The target is a DUF86 domain-containing protein from Methanoregulaceae.

Target sequence: MSEKRAYALFLYDMACAVDKILEYTKSLSRQNLLENELVKDAILRNIQVLGDAAKKVPPEFIASHQEIDWKGIAGLRDIITHQYFRVDWNILWTTIQEDLPPLSSTLHSLLERSLADDNGRSV

Starting nanobody binder, numbered sequentially along the chain: QLQLVESGGGLVQAGGSMRLSCAASGSIDSDIMGWHRQAPGKQRELVAGIVLKVTLYDDSVKGRFTISRDNTKNTVYLQMNSLKVEDTAVYYCARSEVDDDEWGYWGQGTQVTVSS

Predicted starting complex, target first:
């Protein structure tokens, strides 16, 4: 078993968290989100999952995949955990609409390559 | 070592505007950055913070203050509008490390005085 296989679990968690946020918001307007505390709580929970998983990705993988802002994602989780009541949801809405779709695409591409490597070497 | 240098403070009349700048000696583009203030005889308090594009504000300044960041200049800004006498304080720029629940890096502060 390669130690590189361990990062695939964290990539999977990150991709799932991003996709859940996108799914929860795909039929909402900004105003609908601002008025929906249940969806806001679900988003915050998944940002926590996303950031916690990002913190566990091995440093060598992070160094070779700088297209993802791993430190920024982890920092977002930290600030939301301690300061969620001060978060500007208008800006967070914009982040979800503009930044999460390309992040989802990148995570799925990286996960797909990890699984292909595993199939080619794990026997 | 990261150094943070605030500028832009001074005297302003109530109702006026002022912009503070915080120049960092290195990259801050993935960092949690914040502005804190300490009024005479009071505890230092978080005024505004920013990580990635996400911003946060203390309730006392919402709608009046805006934090922003220019990563090409390694600079954080605090735009302060509709200033009140109660905003009089020393304003500090600070950085927190990821996984550290503390603001570990501080500037020397800049005085903001709002006169009636």
């Amino acid at each position: 078993m390669s130690e590189k296989r361990a990062y695939a679990l964290f990539l999977y968690d990150m991709a799932c968290a991003v996709d859940k946020i996108l799914e929860y918001t795909k039929s909402l307007s900004r105003q609908n989100l601002l008025e929906n505390e249940l969806v806001k709580d679900a988003i915050l929970r998944n940002i926590q999952v996303l950031g916690d998983a990002a913190k566990k990705v091995p440093p060598e993988f992070i160094a070779s995949h700088q297209e993802i802002d791993w430190k920024g994602i982890a920092g977002l989780r930290d600030i939301i955990t301690h300061q969620y009541f001060r978060v500007d949801w208008n800006i967070l809405w914009t982040t979800i609409q503009e930044d999460l779709p390309p992040l989802s695409s990148t995570l799925h591409s990286l996960l797909e390559r990890s699984l292909a490597d595993d199939n080619g070497r794990s026997v | 070592q990261l150094q943070l240098v605030e500028s832009g403070g001074g005297l302003v009349q109530a109702g006026g505007s002022m912009r503070l700048s915080c120049a960092a000696s290195g990259s801050i583009d993935s960092d949690i950055m914040g502005w804190h203030r300490q009024a005479p005889g009071k505890q230092r308090e978080l005024v505004a913070g920013i990580v990635l594009k996400v911003t946060l504000y203390d309730d006392s300044v919402k709608g009046r203050f805006t934090i922003s960041r220019d990563n090409t200049k390694n600079t954080v800004y605090l735009q302060m509008n509709s200033l009140k006498v109660e905003d009089t304080a020393v304003y500090y720029c600070a950085r927190s490390e990821v996984d550290d629940d503390e603001w570990g890096y501080w500037g020397q502060g800049t005085q903001v005085t709002v006169s009636s």

All structures and binding changes described here are computed predictions, with no measurement to confirm them.

## Mutant 1: D58I

Is D58I, in the binder's CDR2 loop, bad news for binding?

Yes, predicted binding suffers badly. Binder Asp58 forms a salt bridge with target Arg86, which isoleucine cannot do. The mutant has no reliable bound structure, so it is unclear whether the lost charge or the branched shape is responsible. The starting design remains the running best.

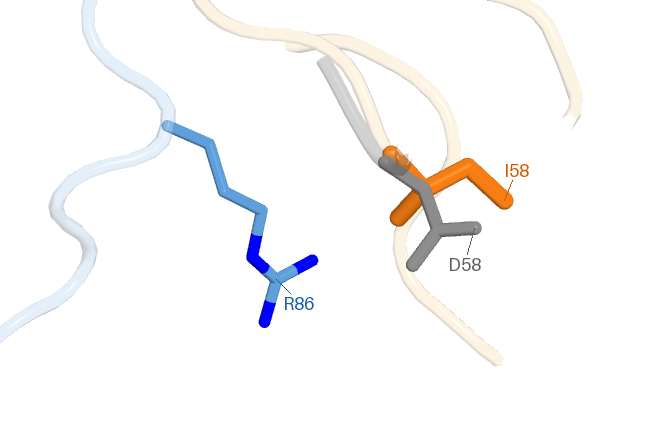
D58I beside target Arg86, with the old side chain gray, the new one orange and the target blue. The close-ups each come from a single predicted structure, whose polar contacts are dashed; the description keeps to bonds found in a majority of the models.

## Mutant 2: V54W

Does V54W, also in CDR2, send binding up, down or nowhere?

Sharply down, in the prediction, and it is dropped. Binder Val54 rests against target Leu76. Tryptophan is also hydrophobic but may be too large for this spot, although the mutant cannot be placed well enough to tell.

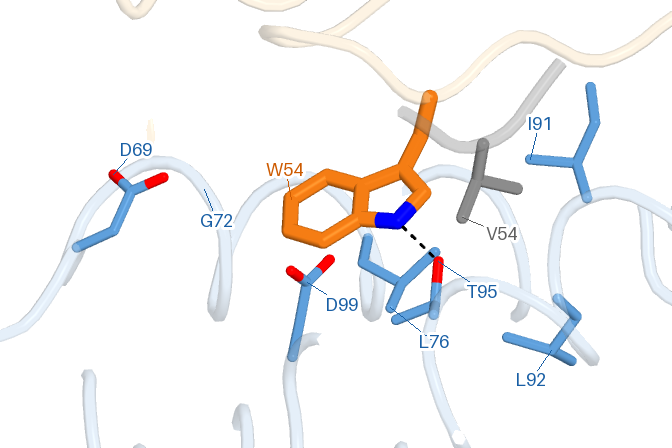
V54W among target residues including Gly72, Leu76, Ile91 and Leu92.

## Mutant 3: L56I

Is L56I, in CDR2, likely to gain or lose affinity?

It is predicted to gain, and becomes the running best. Binder Leu56 lies against target Ile79, Gln83 and Arg86. Isoleucine keeps these neighbors and adds target Val87, while binder Leu52 loses touch with target Leu76. Branching closer to the backbone probably fits this patch better.

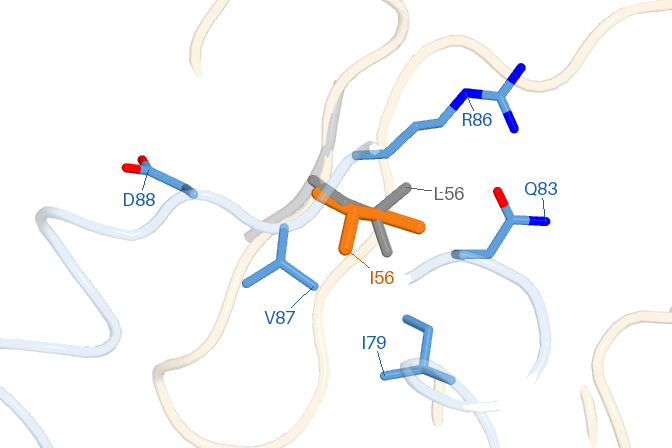
L56I with target Ile79, Gln83, Arg86 and Val87.

## Mutant 4: D100F

Does D100F, in CDR3, hurt binding?

Yes, modelled binding weakens, so the aspartate stays. Binder Asp100 sits against target His82 and Gln83, whereas phenylalanine meets target Asp78 instead. Trading polar neighbors for a contact between a nonpolar ring and an acidic residue is plausibly a poor exchange.

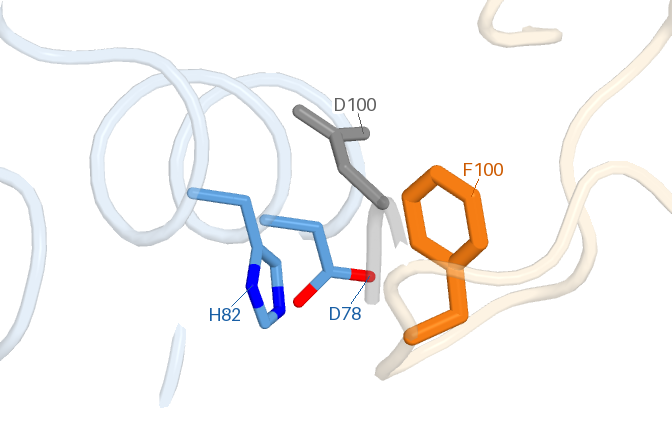
D100F near target Asp78 and His82, with the old binder laid onto the new pose.

## Mutant 5: K53F

Up, down or flat: how does K53F in CDR2 affect binding?

Down, by prediction, and it is set aside. Binder Lys53 forms a salt bridge with target Asp99. Phenylalanine instead touches target Leu76, Leu92, Thr95 and Leu100, with a backbone hydrogen bond to Thr95. These gains apparently fail to repay the lost bridge and other losses, including a hydrogen bond from binder Thr55 to target Asp88.

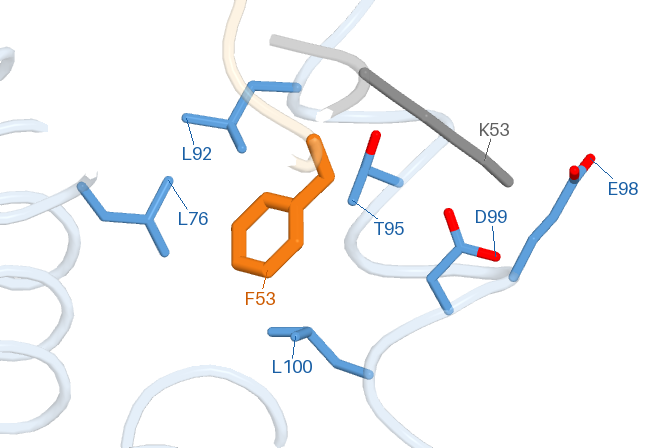
K53F with target Leu76, Leu92, Thr95, Glu98, Asp99 and Leu100.

## Mutant 6: T55Y

Should T55Y, in CDR2, raise or lower affinity?

A large loss is predicted, so threonine stays. Binder Thr55 holds target Asp88 through both backbone and side-chain hydrogen bonding. No dependable complex emerges with tyrosine, whose ring may be hard to accommodate where the backbones run so close.

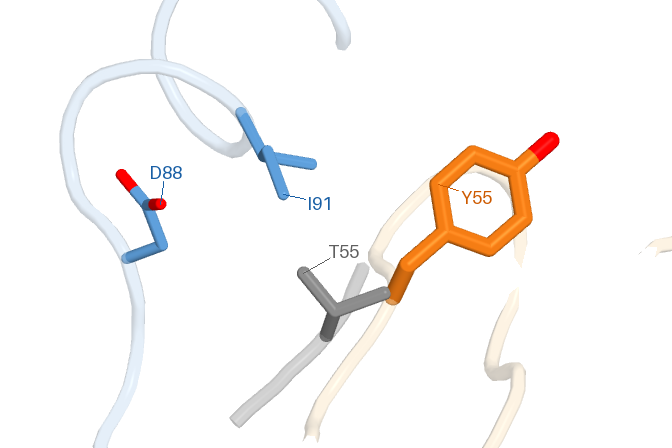
T55Y beside target Asp88 and Ile91.

## Mutant 7: T55Y/D99H/D100K/D101L

Does T55Y/D99H/D100K/D101L spell trouble for binding?

Yes, predicted binding falls steeply, and nothing is kept. Binder Asp99 and Asp100 in CDR3 contact target His82, and binder Asp101 grazes it. Replacing binder Asp99 could ease repulsion from target Asp78, but the mutant's placement is too uncertain to show this. T55Y is very damaging alone, so the CDR3 substitutions cannot be judged separately.

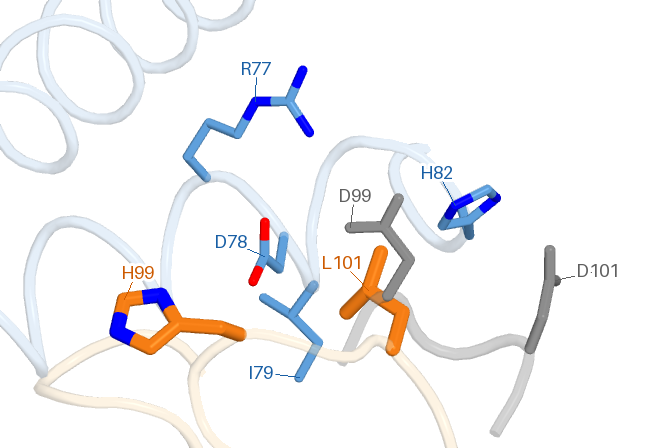
D101L and D99H near target Arg77, Asp78, Ile79 and His82, with the mutant laid onto the earlier design's pose.

## Mutant 8: D31W

Does binding rise, fall or hold with D31W in CDR1?

It is computed to fall, and the running best stands. Binder Asp31 makes a salt bridge with target Lys71. Tryptophan still leans on that lysine but offers no opposite charge, which suggests that charge pairing matters more here than added surface.

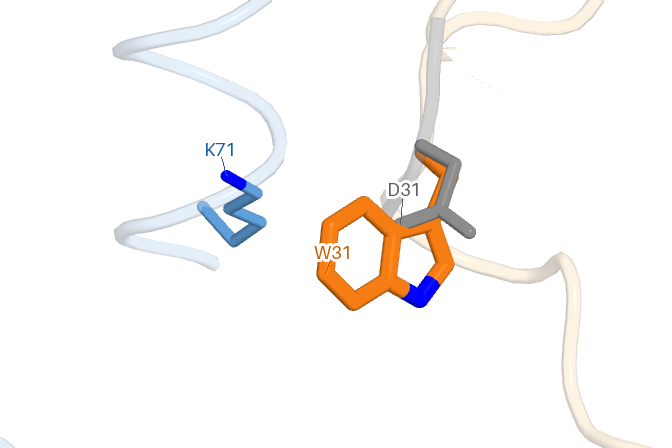
D31W beside target Lys71.

## Mutant 9: S30N

Is S30N, in CDR1, likely to gain or lose affinity?

It is predicted to lose a great deal and is discarded. Binder Ser30 hydrogen-bonds to target Asp69 and touches target Lys71. Asparagine is also polar, but its longer amide may not fit the same geometry. Without a trustworthy structure, that remains an inference.

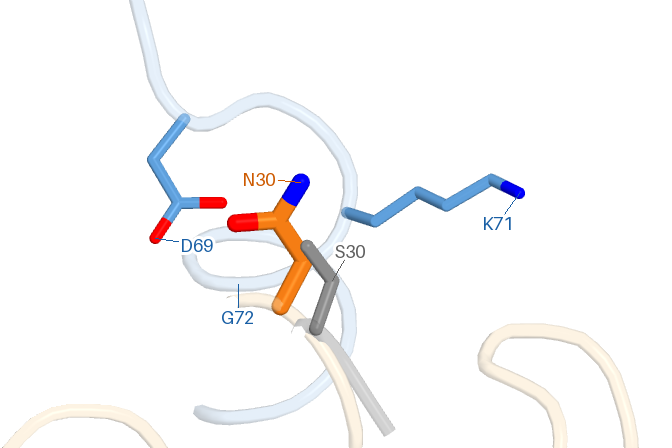
S30N with target Asp69, Lys71 and Gly72.

## Mutant 10: D29S

Is D29S, in CDR1, bad news for binding?

No, good news: predicted binding rises, and D29S joins L56I in the running best. Binder Asp29 has no steady partner, and serine only brushes target Asp69. Removing a negative charge near that acid may help. Farther away, binder Asp99 gains contact with target Lys55 and a backbone hydrogen bond to target Asp78, while binder Asp100 loses contact with target His82.

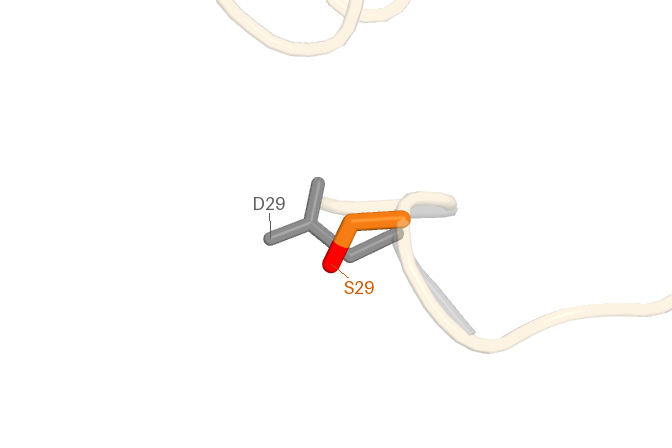
D29S, with no target residue close enough to be drawn.

## Mutant 11: S30N/K53R/I56V/V98T

Up, down or flat: where does S30N/K53R/I56V/V98T take binding?

Far down, in the prediction, so none is carried forward. Arginine preserves the charge facing target Asp99, valine shortens the side chain against target Ile79 and Val87, and threonine replaces a CDR3 valine that only skims target Lys71 and Asp78. No credible bound arrangement results. S30N could explain this alone, though the others may contribute.

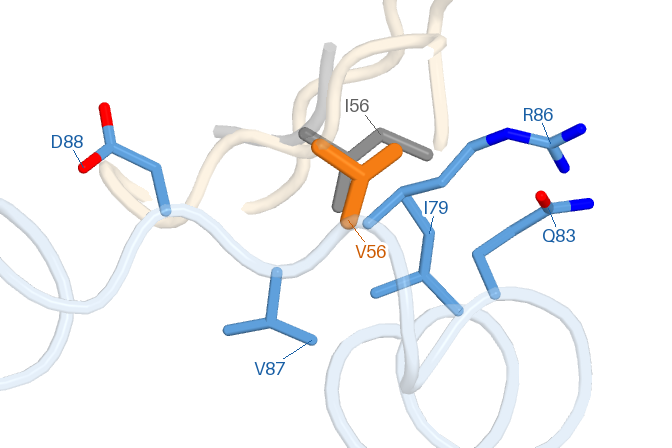
I56V with target Ile79, Gln83, Arg86 and Val87.

## Mutant 12: S30N/T55V/I56V/V98T

Would S30N/T55V/I56V/V98T strengthen or weaken affinity?

It is expected to weaken greatly, and the set is dropped. T55V keeps threonine's shape but removes the hydroxyl that can bond to target Asp88. The complex is again unresolved, and because S30N also alters the partner of target Asp69, the hydroxyl's value cannot be isolated.

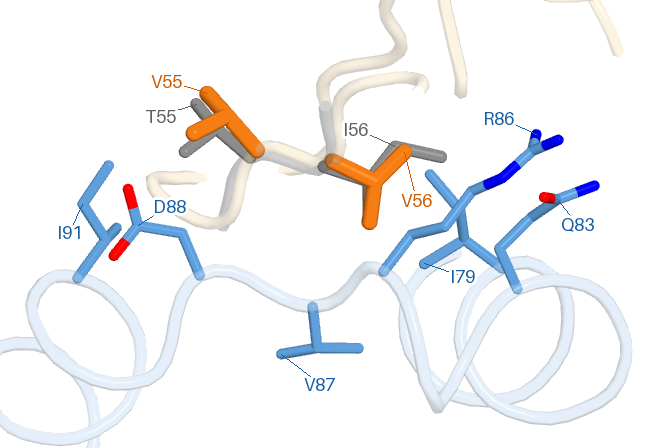
I56V and T55V near target Ile79, Val87, Asp88 and Ile91.

## Mutant 13: D31E

Does D31E, in CDR1, harm binding?

No, predicted binding is about the same, and the running best keeps its aspartate. Glutamate preserves the salt bridge with target Lys71 despite its extra length. Taken with D31W, this suggests that the position favors a negative charge and is flexible about reach.

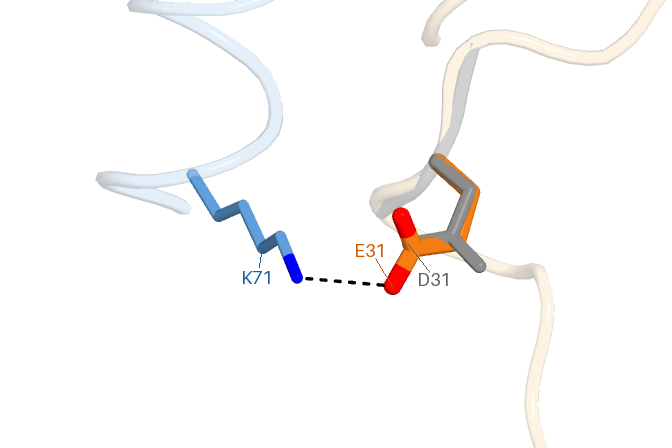
D31E beside target Lys71.

## Mutant 14: G49A/K53R/T55A/D101E

Does G49A/K53R/T55A/D101E move binding up, down or neither?

Modelled binding goes far down, and the set is rejected. Binder Arg53 forms salt bridges with target Glu98 and Asp99, and binder Glu101 adds a hydrogen bond to target His82. Binder position 49 still just grazes target Ile79. However, binder Ala55 keeps only the backbone bond to target Asp88, and binder Leu46 leaves target Gln83. These mixed changes do not explain so large a drop.

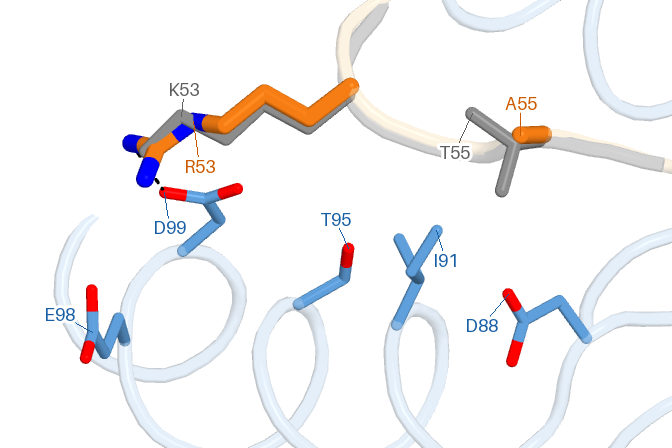
K53R and T55A with target Asp88, Ile91, Thr95, Glu98 and Asp99.

## Mutant 15: T55A

Is T55A alone likely to gain or lose affinity?

It is predicted to lose, so threonine remains. Alanine preserves the backbone pairing with target Asp88 but gives up the side-chain hydrogen bond, while binder Leu52 regains target Leu76. The cost may reflect the missing hydroxyl or the loss of threonine's branching, which favors an extended backbone.

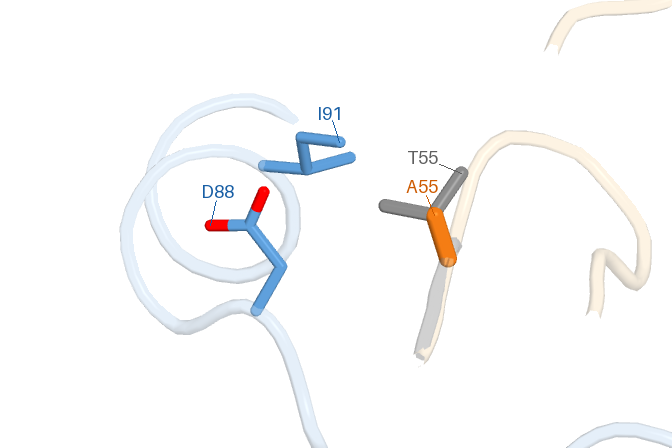
T55A beside target Asp88 and Ile91.

## Mutant 16: I56T

Is I56T, in CDR2, a setback for binding?

No, the prediction is roughly neutral, and isoleucine stays. Threonine keeps the contacts with target Ile79, Gln83, Arg86 and Val87 and adds a hydrogen bond to Gln83, while binder Thr55 loses its side-chain bond to target Asp88. Both isoleucine and threonine branch near the backbone, so shape may count for more than hydrophobicity here.

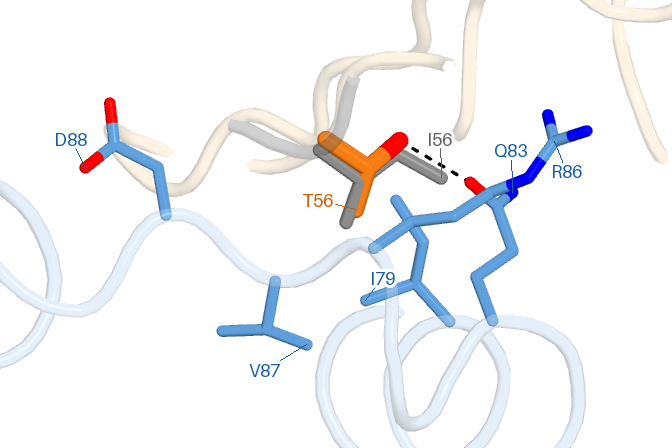
I56T with target Ile79, Gln83, Arg86 and Val87.

## Mutant 17: I28V

Up, down or flat: what does I28V in CDR1 do to binding?

Essentially flat, as computed, leaving the running best unchanged. Neither side chain makes lasting contact with the target, which is probably why trimming a carbon matters little.

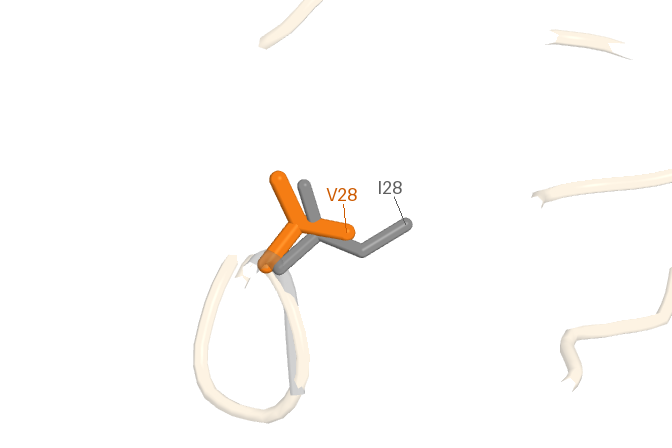
I28V, with no target residue near enough to be shown.

## Mutant 18: D31E/D58Y/V98K/D101T

Should D31E/D58Y/V98K/D101T raise or lower affinity?

A gain is predicted, and all four substitutions enter the running best. Binder Glu31 keeps the salt bridge to target Lys71 and also lies against it. Binder Tyr58 trades the bridge to target Arg86 for packing, something a flat ring may do better than isoleucine. Binder Lys98 and Thr101 only brush target Asp78 and His82, respectively.

Among other shifts, binder Lys53 adds a bridge to target Glu98, binder Leu52 regains target Leu76, and binder Thr55 loses its side-chain bond to target Asp88. D31E is neutral alone, and no single substitution can be credited.

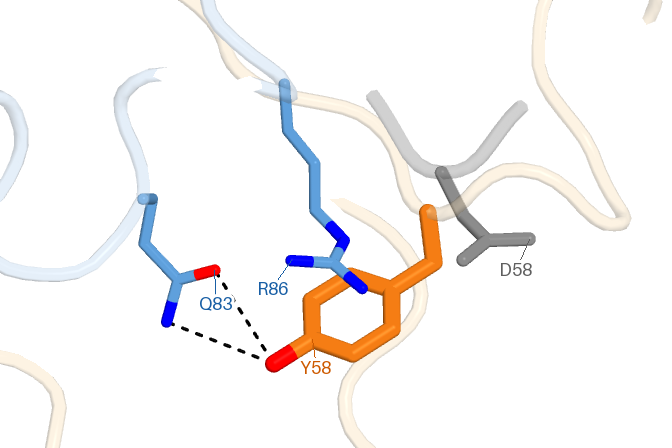
D58Y beside target Gln83 and Arg86.

## Mutant 19: S96K

Is S96K, in CDR3, bad news for binding?

Yes, predicted binding suffers severely, so serine stays. Binder Ser96 has no stable target contact and the mutant cannot be positioned reliably, so contacts offer no explanation. A long, charged side chain might disturb the loop's shape.

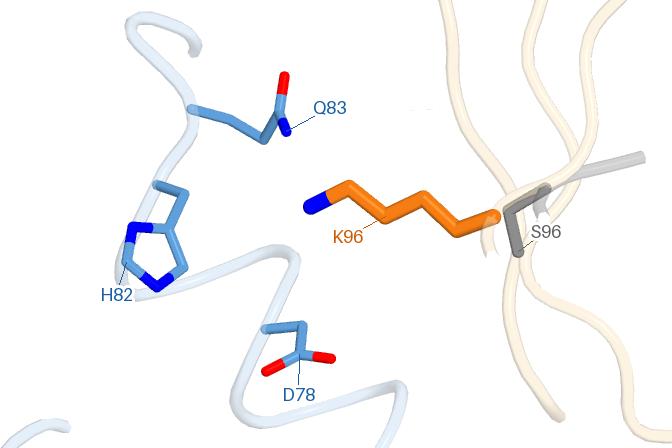
S96K with target Asp78, His82 and Gln83.

## What the target wants

The overall best is mutant 18, which carries D29S/D31E/L56I/D58Y/V98K/D101T relative to the start. It is predicted to bind far better than the starting design, with moderate confidence in its modelled interface.

Final sequence: QLQLVESGGGLVQAGGSMRLSCAASGSISSEIMGWHRQAPGKQRELVAGIVLKVTIYYDSVKGRFTISRDNTKNTVYLQMNSLKVEDTAVYYCARSEKDDTEWGYWGQGTQVTVSS

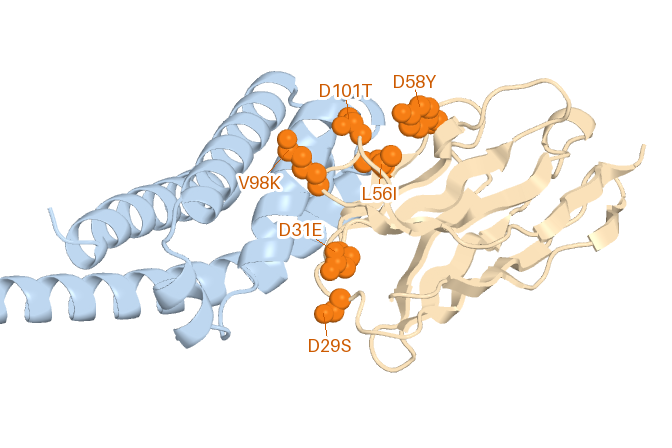
The final complex, with the target pale blue, the binder pale orange and side chains that differ from the start as orange spheres.

The predictions favor an interface centered on CDR2. Binder Val51, Leu52 and Val54 supply modest hydrophobic side chains to the helix around target Leu76. Binder Thr55 and Tyr57 pair with the backbone of target Asp88 and Arg86, and threonine is preferred at 55 even though its side-chain bond appears dispensable. Binder position 56 suits isoleucine or threonine, and position 58 accepts aspartate or, in the combination tested, tyrosine.

Around this core, the predictions favor complementary polar groups: serine at binder position 30 for target Asp69, an acid at 31 for target Lys71, lysine at 53 for target Glu98 and Asp99, and aspartate at 100 for target His82 and Gln83. Serine is preferred to aspartate at binder position 29.

They disfavor the aromatics tried at binder positions 31, 53, 54, 55 and 100, along with S30N, T55A, D58I and S96K. Extra hydrophobic contact is not by itself a sign of better predicted binding, especially when it displaces a well-matched polar partner.